Client: What surface of the target does this binder cover?

Consultant: A mostly helical face of the flagellar protein FlgN from Oceanobacillus alkalisoli, where hydrophobic patches lie among charged side chains. The 72-residue minibinder lays two helices across it. All structures and binding outcomes here are computed, not measured.

Client: Here is the target: MNELRLALTELTNLHRELLDISVEKTEWIKAGNIDNLQQTLVNERQLVRKIEKAEKIRTRLVNNWVEAEGMTEPNPTITFILEQMINETDKRELEEVAIGLTKVITELKAQEKLNLALINQSMQFVHMSLDLMSPSLKNMNYSNTDKPSTEQPNRSIFDSKA

And the starting binder: DDDDDDEIEKLLKIVREEIAFAAAVKKKADDDDDDDSKEFVKIVLRRAKANILLLLAQLLLKIIIRKQKNNN

Backbone model:
């Protein structure tokens, strides 16, 4: 089980890096820093590939352990493995790493909610900006009947110099 | 302005790269029958979708701002 504990430690470290990237991404969007945002997304893709490889290693190690114990458990969880373990030192060490990984994943989920809120705010601003361009204003506020500053019925303020 | 056009082109490039990444992730997952891999892939695709939506929102904002400058 030392291999499984090390695999969970690696996963925890990689997810912590992913959390840092998620915070960094939000900061570059707020700053309008497109070049750093692009680099952050490149880094995220590379990190996701590392996490995928580490997840496959974890899954293989879990399945090998279940088979070696003579069990038939589809999709065994770390909780299931902890419940079956007899050696208390090994069990406690694995449990500590599993709790650490769960904590980082929980923080990642919280950051994803913040990013979704940012998306929603951005889209609300886009909709409001479009509404200001759209509804509007053709007939009464500007009103070319109230403002005979041009002799032509041309209502372009870009042309009216005076 | 040329600076606004450059930023719009950069954002479009980044969007295409993220879409290509998501497509590659989905293709690899469809070739893999492992259910644990599919759960991770769902998380990755959800992140890629969020990235694409953020980029598109920024792109739309840049386009709107450029139109407002040109109309003033």
């Amino acid at each position: 089980m030392n291999e499984l504990r090390l695999a969970l430690t690696e996963l925890t470290n990689l997810h912590r890096e992913l959390l840092d990237i998620s915070v960094e991404k939000t900061e570059w969007i707020k700053a309008g820093n497109i070049d750093n945002l692009q680099q952050t997304l490149v880094n995220e893709r590379q990190l996701v590939r590392k996490i995928e490889k580490a997840e496959k290693i974890r899954t293989r190690l879990v399945n090998n352990w279940v088979e070696a114990e003579g069990m038939t458990e589809p999709n065994p969880t770390i909780t299931f493995i902890l419940e079956q373990m007899i050696n208390e030192t090994d069990k406690r060490e694995l449990e500590e790493v599993a709790i650490g990984l769960t904590k980082v994943i929980t923080e990642l989920k919280a950051q994803e909610k913040l990013n979704l809120a940012l998306i929603n705010q951005s889209m609300q601003f886009v909709h409001m900006s479009l509404d200001l361009m759209s509804p509007s204003l053709k007939n009464m506020n500007y009103s070319n009947t109230d403002k005979p500053s041009t002799e032509q019925p041309n209502r372009s303020i870009f042309d009216s110099k005076a | 302005d040329d600076d606004d056009d450059d930023e719009i082109e950069k954002l479009l490039k980044i969007v295409r790269e993220e879409i290509a990444f998501a497509a590659a992730v989905k293709k690899k997952a469809d070739d893999d029958d492992d259910d644990d891999s599919k759960e991770f892939v769902k998380i990755v695709l959800r992140r890629a979708k969020a990235n694409i939506l953020l980029l598109l929102a920024q792109l739309l904002l840049k386009i709107i701002i450029r139109k407002q400058k040109n109309n003033n």

Each round changes the parent, the best design so far. What does D32P/R47Q do?

Consultant: Predicted binding is reduced. Binder loop residue 32 loses its salt bridge to target K56. In helix 2, Q47 still hydrogen-bonds to target E44, but gives up arginine's salt bridges to E44 and E112 and its contacts with L18 and S22. Either change could be responsible.

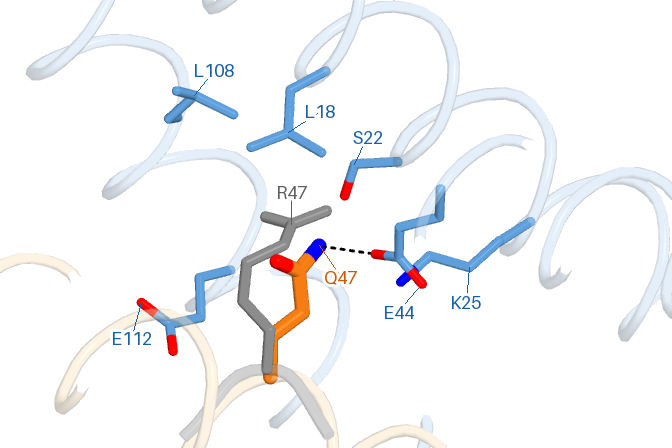
R47Q, with the old side chain gray, the new one orange, and target residues including E44 and E112 blue. These views use one predicted model apiece and draw its polar contacts as dashes; a bond that most other predictions lack is treated as absent in the text.

Client: And V44F?

Consultant: It is expected to be a weaker binder. Both side chains at this helix 2 position rest against target V48, so the ring apparently adds bulk without finding another partner.

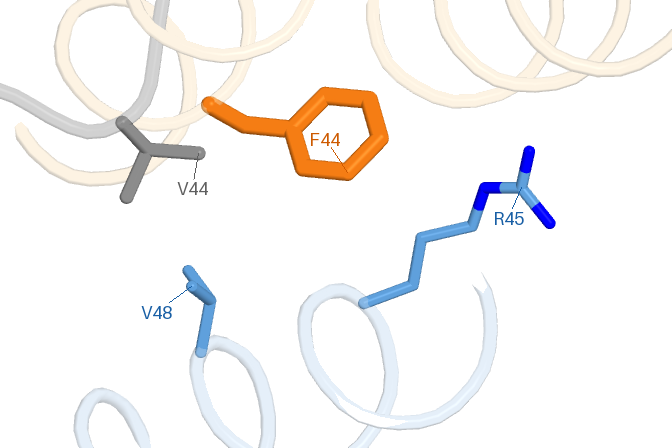
V44F beside target R45 and V48.

Client: What about F21L?

Consultant: That is a large predicted loss. F21, in binder helix 1, lies against target R45, and with leucine the model cannot place the binder reliably. A flat ring may suit the arginine better than a branched chain does.

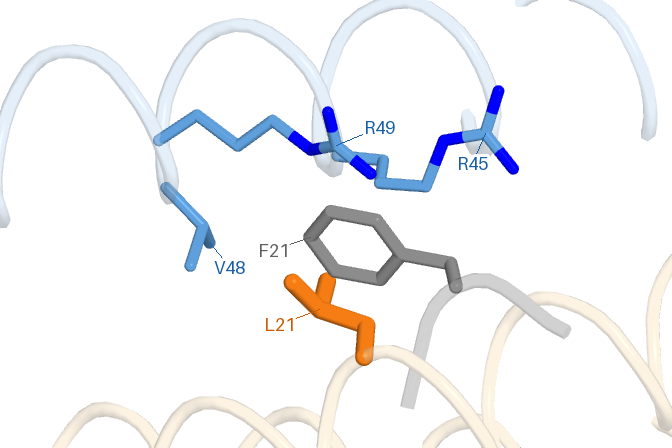
F21L with target R45, V48 and R49.

Client: How does E17W/L54A fare?

Consultant: It is less likely to bind, by the model. Binder residue 17, in helix 1, trades a hydrogen bond to target Q38 for a backbone one with R45. In helix 2, A54 still reaches target I119 but no longer I29 or L118. Lost hydrophobic packing is a plausible cause, though tryptophan may contribute.

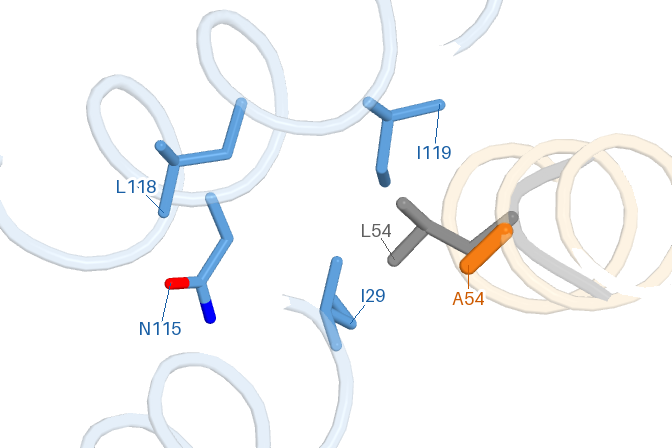
L54A among target I29, L118 and I119.

Client: What comes of E7K/R47E?

Consultant: A predicted loss. Binder residue 7, in helix 1, touches target I34 either way. E47 gains a salt bridge to target K25, but loses those to E44 and E112 and puts negative charge near E44. Those acids may prefer arginine, although neither change at 47 is tested alone.

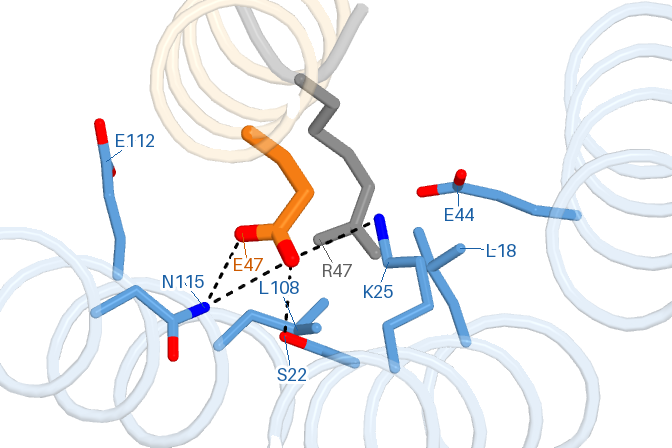
R47E near target K25, E44, E112 and N115.

Client: And A57L?

Consultant: Predicted binding is improved, and this becomes the parent. In binder helix 2, alanine only grazes target S122, M123 and V126, while leucine settles against S122 and M123, probably filling spare room. The binder also shifts, its D36 pairing with target R58 as its E7 and K10 leave target I34.

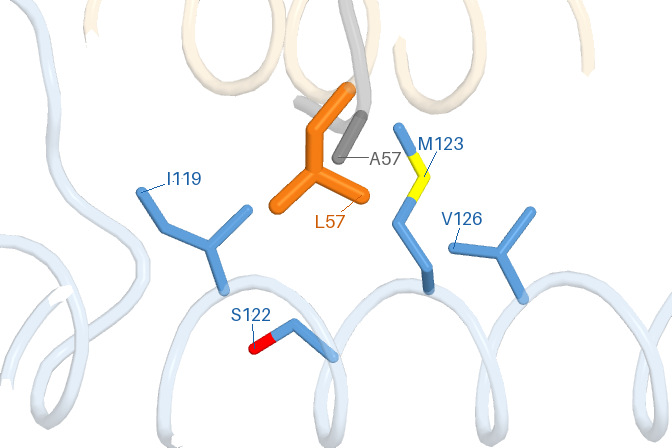
A57L facing target S122, M123 and V126.

Client: What happens with F40L/L54I?

Consultant: The variant is expected to be a much weaker binder. Both changes lie in helix 2. Residue 40 keeps target I51 but exchanges V48 for E52, while residue 54 keeps target I29 and I119 but loses I34 and L37. Both stay hydrophobic, which suggests that shape matters at one or both sites.

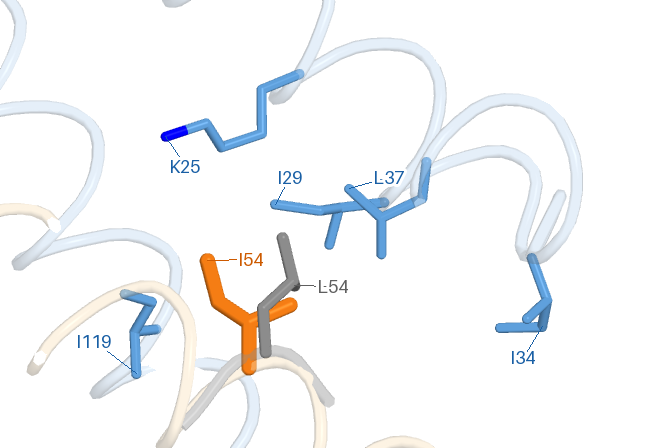
L54I with target I29, I34, L37 and I119.

Client: How does V44F do on this parent?

Consultant: Predicted binding is sharply reduced. The ring reaches target I51 as well as V48, but binder L54 and L55 lose target L37. Accommodating the bulk may disturb packing farther along the helix.

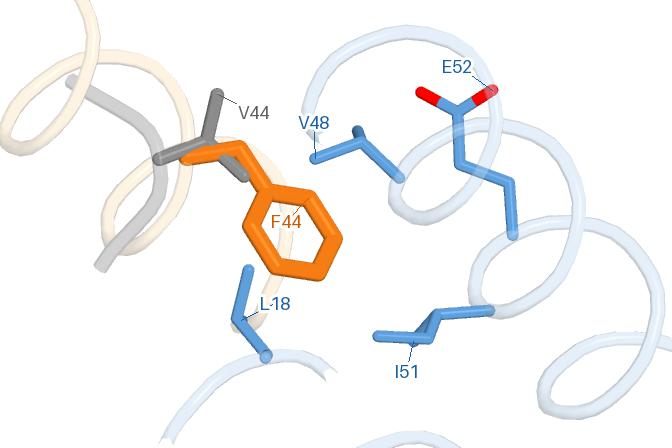
V44F near target V48, I51 and E52.

Client: What about I14M/L57K?

Consultant: It is a predicted gain, and both changes carry forward. In binder helix 1, M14 keeps target Q38 and extends to L37. K57 preserves the packing against target S122 and M123 and adds a hydrogen bond to S122, as befits a hydrocarbon stem with a polar tip. Their contributions cannot be separated.

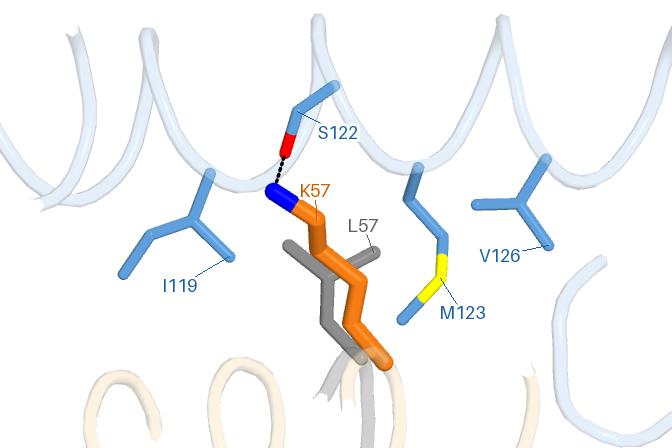
L57K beside target S122 and M123.

Client: And I43D/Q58F?

Consultant: By the model, this is more likely to bind, so it becomes the parent. In binder helix 2, D43 gives up isoleucine's packing against target L108 and K109, only brushing the latter. Residue 58 moves from target I34 to G32 and L37. The ring may use the room beside glycine, but the gain belongs to the pair.

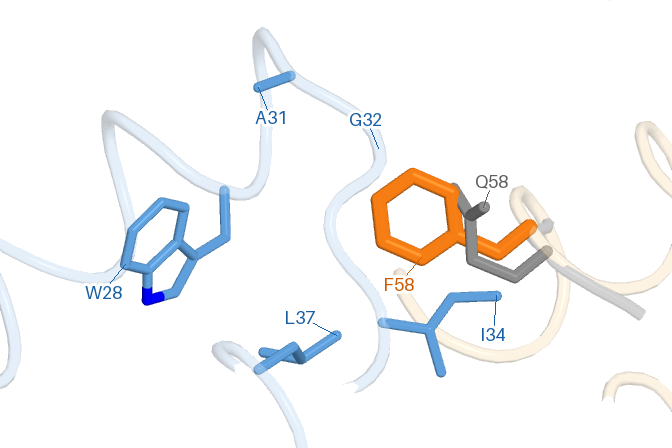
Q58F with target G32, I34 and L37.

Client: What does V25L/N51D do?

Consultant: It brings a large predicted loss. Binder residue 25, in helix 1, goes from no lasting contact to skimming target E52. In helix 2, N51 hydrogen-bonds to target K25 and E44, whereas D51 pairs with K25 but faces E44 with a like charge. A neutral amide probably suits these oppositely charged neighbors better.

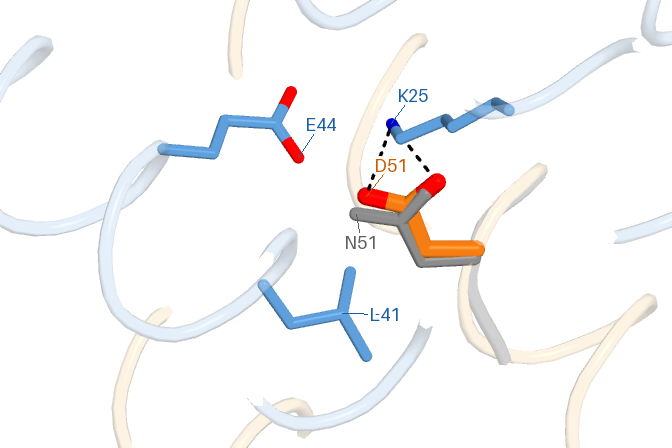
N51D among target K25, L41 and E44.

Client: How about L60I?

Consultant: Predicted binding is essentially unchanged, and the parent stays. Leucine in binder helix 2 rests on target V126, while isoleucine only skims M123 and V126. This site seems to tolerate looser packing.

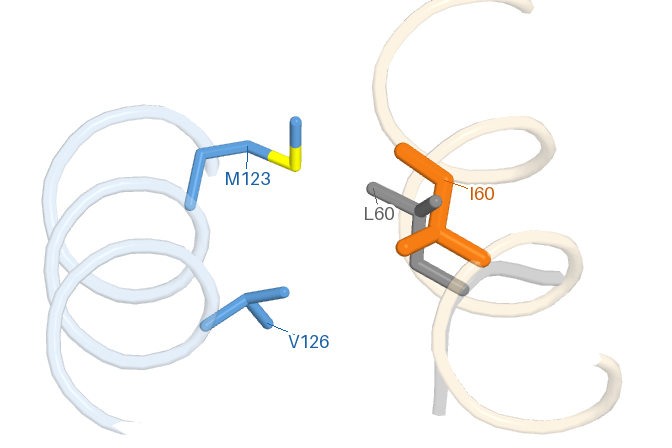
L60I beside target M123 and V126.

Client: And A24H/F58H?

Consultant: A weaker binder is expected. Binder residue 24, in helix 1, has no lasting target contact before or after. H58 loses phenylalanine's hold on target G32 and L37, and the binder shifts. The smaller, more polar ring may fit this patch poorly, though A24H could also matter.

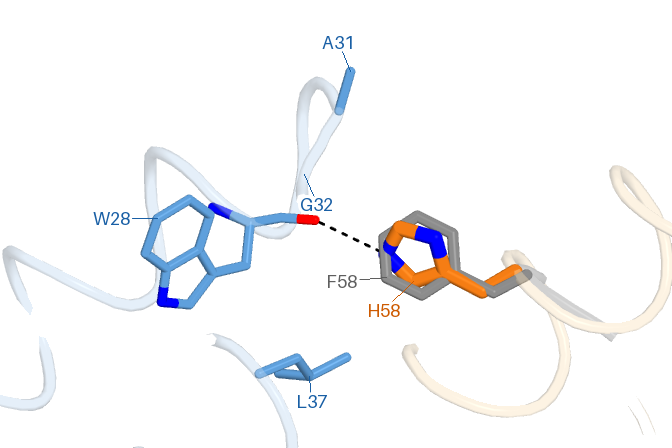
F58H near target W28, G32 and L37.

Client: What is the result of V44F/K57F?

Consultant: Predicted binding is reduced. Binder F44 presses on target V48, which valine now hardly reaches. F57 lies against target S122, M123 and V126, but lacks lysine's hydrogen bonds to S122 and the I29 backbone. Since V44F alone is unfavorable on earlier parents, K57F need not be the cause.

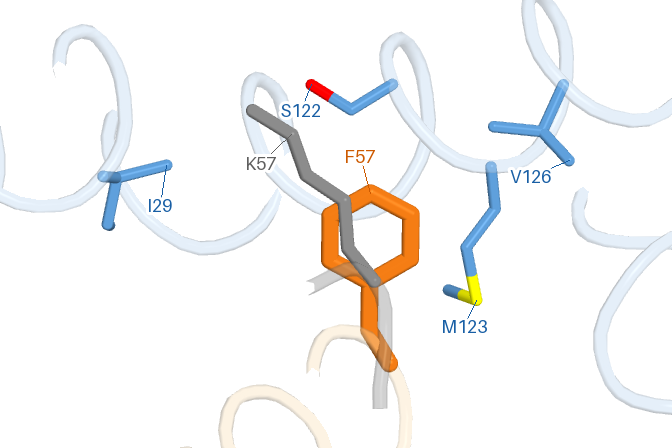
K57F with target I29, S122, M123 and V126.

Client: What about E17D/E18M?

Consultant: The model makes it far less likely to bind. In the parent, both helix 1 glutamates form salt bridges with target R45. Shortening one and neutralizing the other could undo that pairing, but the variant's placement is too uncertain to tell.

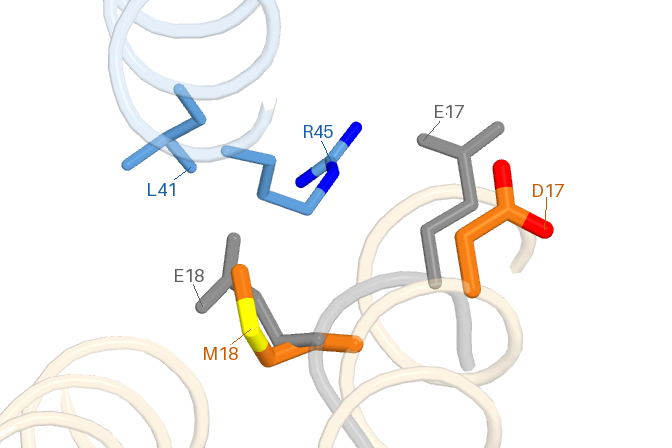
E17D/E18M overlaid on the parent's pose, with target L41 and R45.

Client: And L55I/K62V?

Consultant: Predicted binding is greatly reduced. In the parent's helix 2, L55 sits against target L41, and K62 just brushes target I34. The variant has no dependable placement, so its contacts offer no explanation. Both new side chains branch near the backbone, which may destabilize the helix.

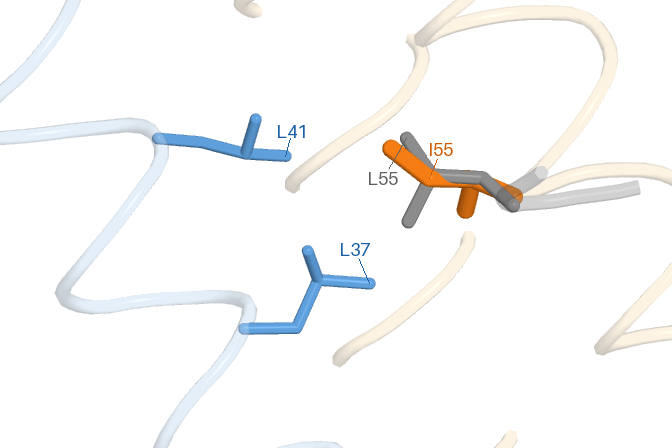
L55I overlaid on the parent's pose, with target L37 and L41.

Client: How does E17M/F58V turn out?

Consultant: As a predicted loss. Binder M17 cannot keep the salt bridge to target R45, and V58 leaves target G32 and L37 for glancing contact with I29 and I34. Losing the charge, the ring or both could explain it.

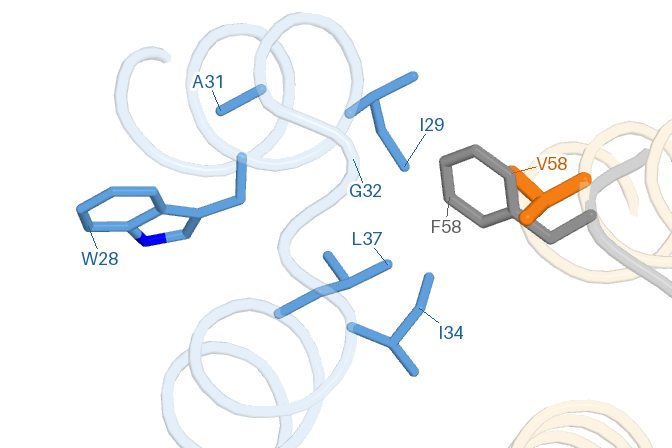
F58V among target I29, G32, I34 and L37.

Client: Which design is best overall?

Consultant: The one carrying I14M/I43D/A57K/Q58F. It is expected to be a much stronger binder than the start, and its interface is modelled confidently.

Its sequence is: DDDDDDEIEKLLKMVREEIAFAAAVKKKADDDDDDDSKEFVKDVLRRAKANILLLLKFLLLKIIIRKQKNNN

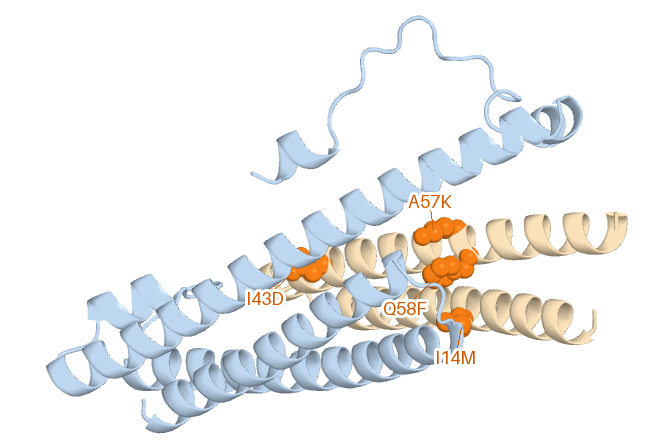
The final complex, with the target pale blue, the binder pale orange, and side chains that differ from the start as orange spheres.

Client: So what does this target want from a binder?

Consultant: The predictions favor well-fitted hydrophobic side chains along binder helix 2: F40 against target V48 and I51, L54 against I29, L37 and I119, L55 against L41, and F58 against G32 and L37. At binder position 57, they favor something longer than alanine to reach target S122 and M123, with lysine also offering hydrogen bonds.

In helix 1, they favor binder F21, E17 and E18 around target R45, with M14 reaching target L37. Polar partners appear to count too: binder R47 for target E112, and neutral N51 between target K25 and E44.

They disfavor phenylalanine at binder position 44 and leucine at 21, both tested alone. Less certainly, because the evidence comes from paired changes, they disfavor acids at 47 or 51, smaller side chains at 40, 54 or 58, and isoleucine at 54 or 55.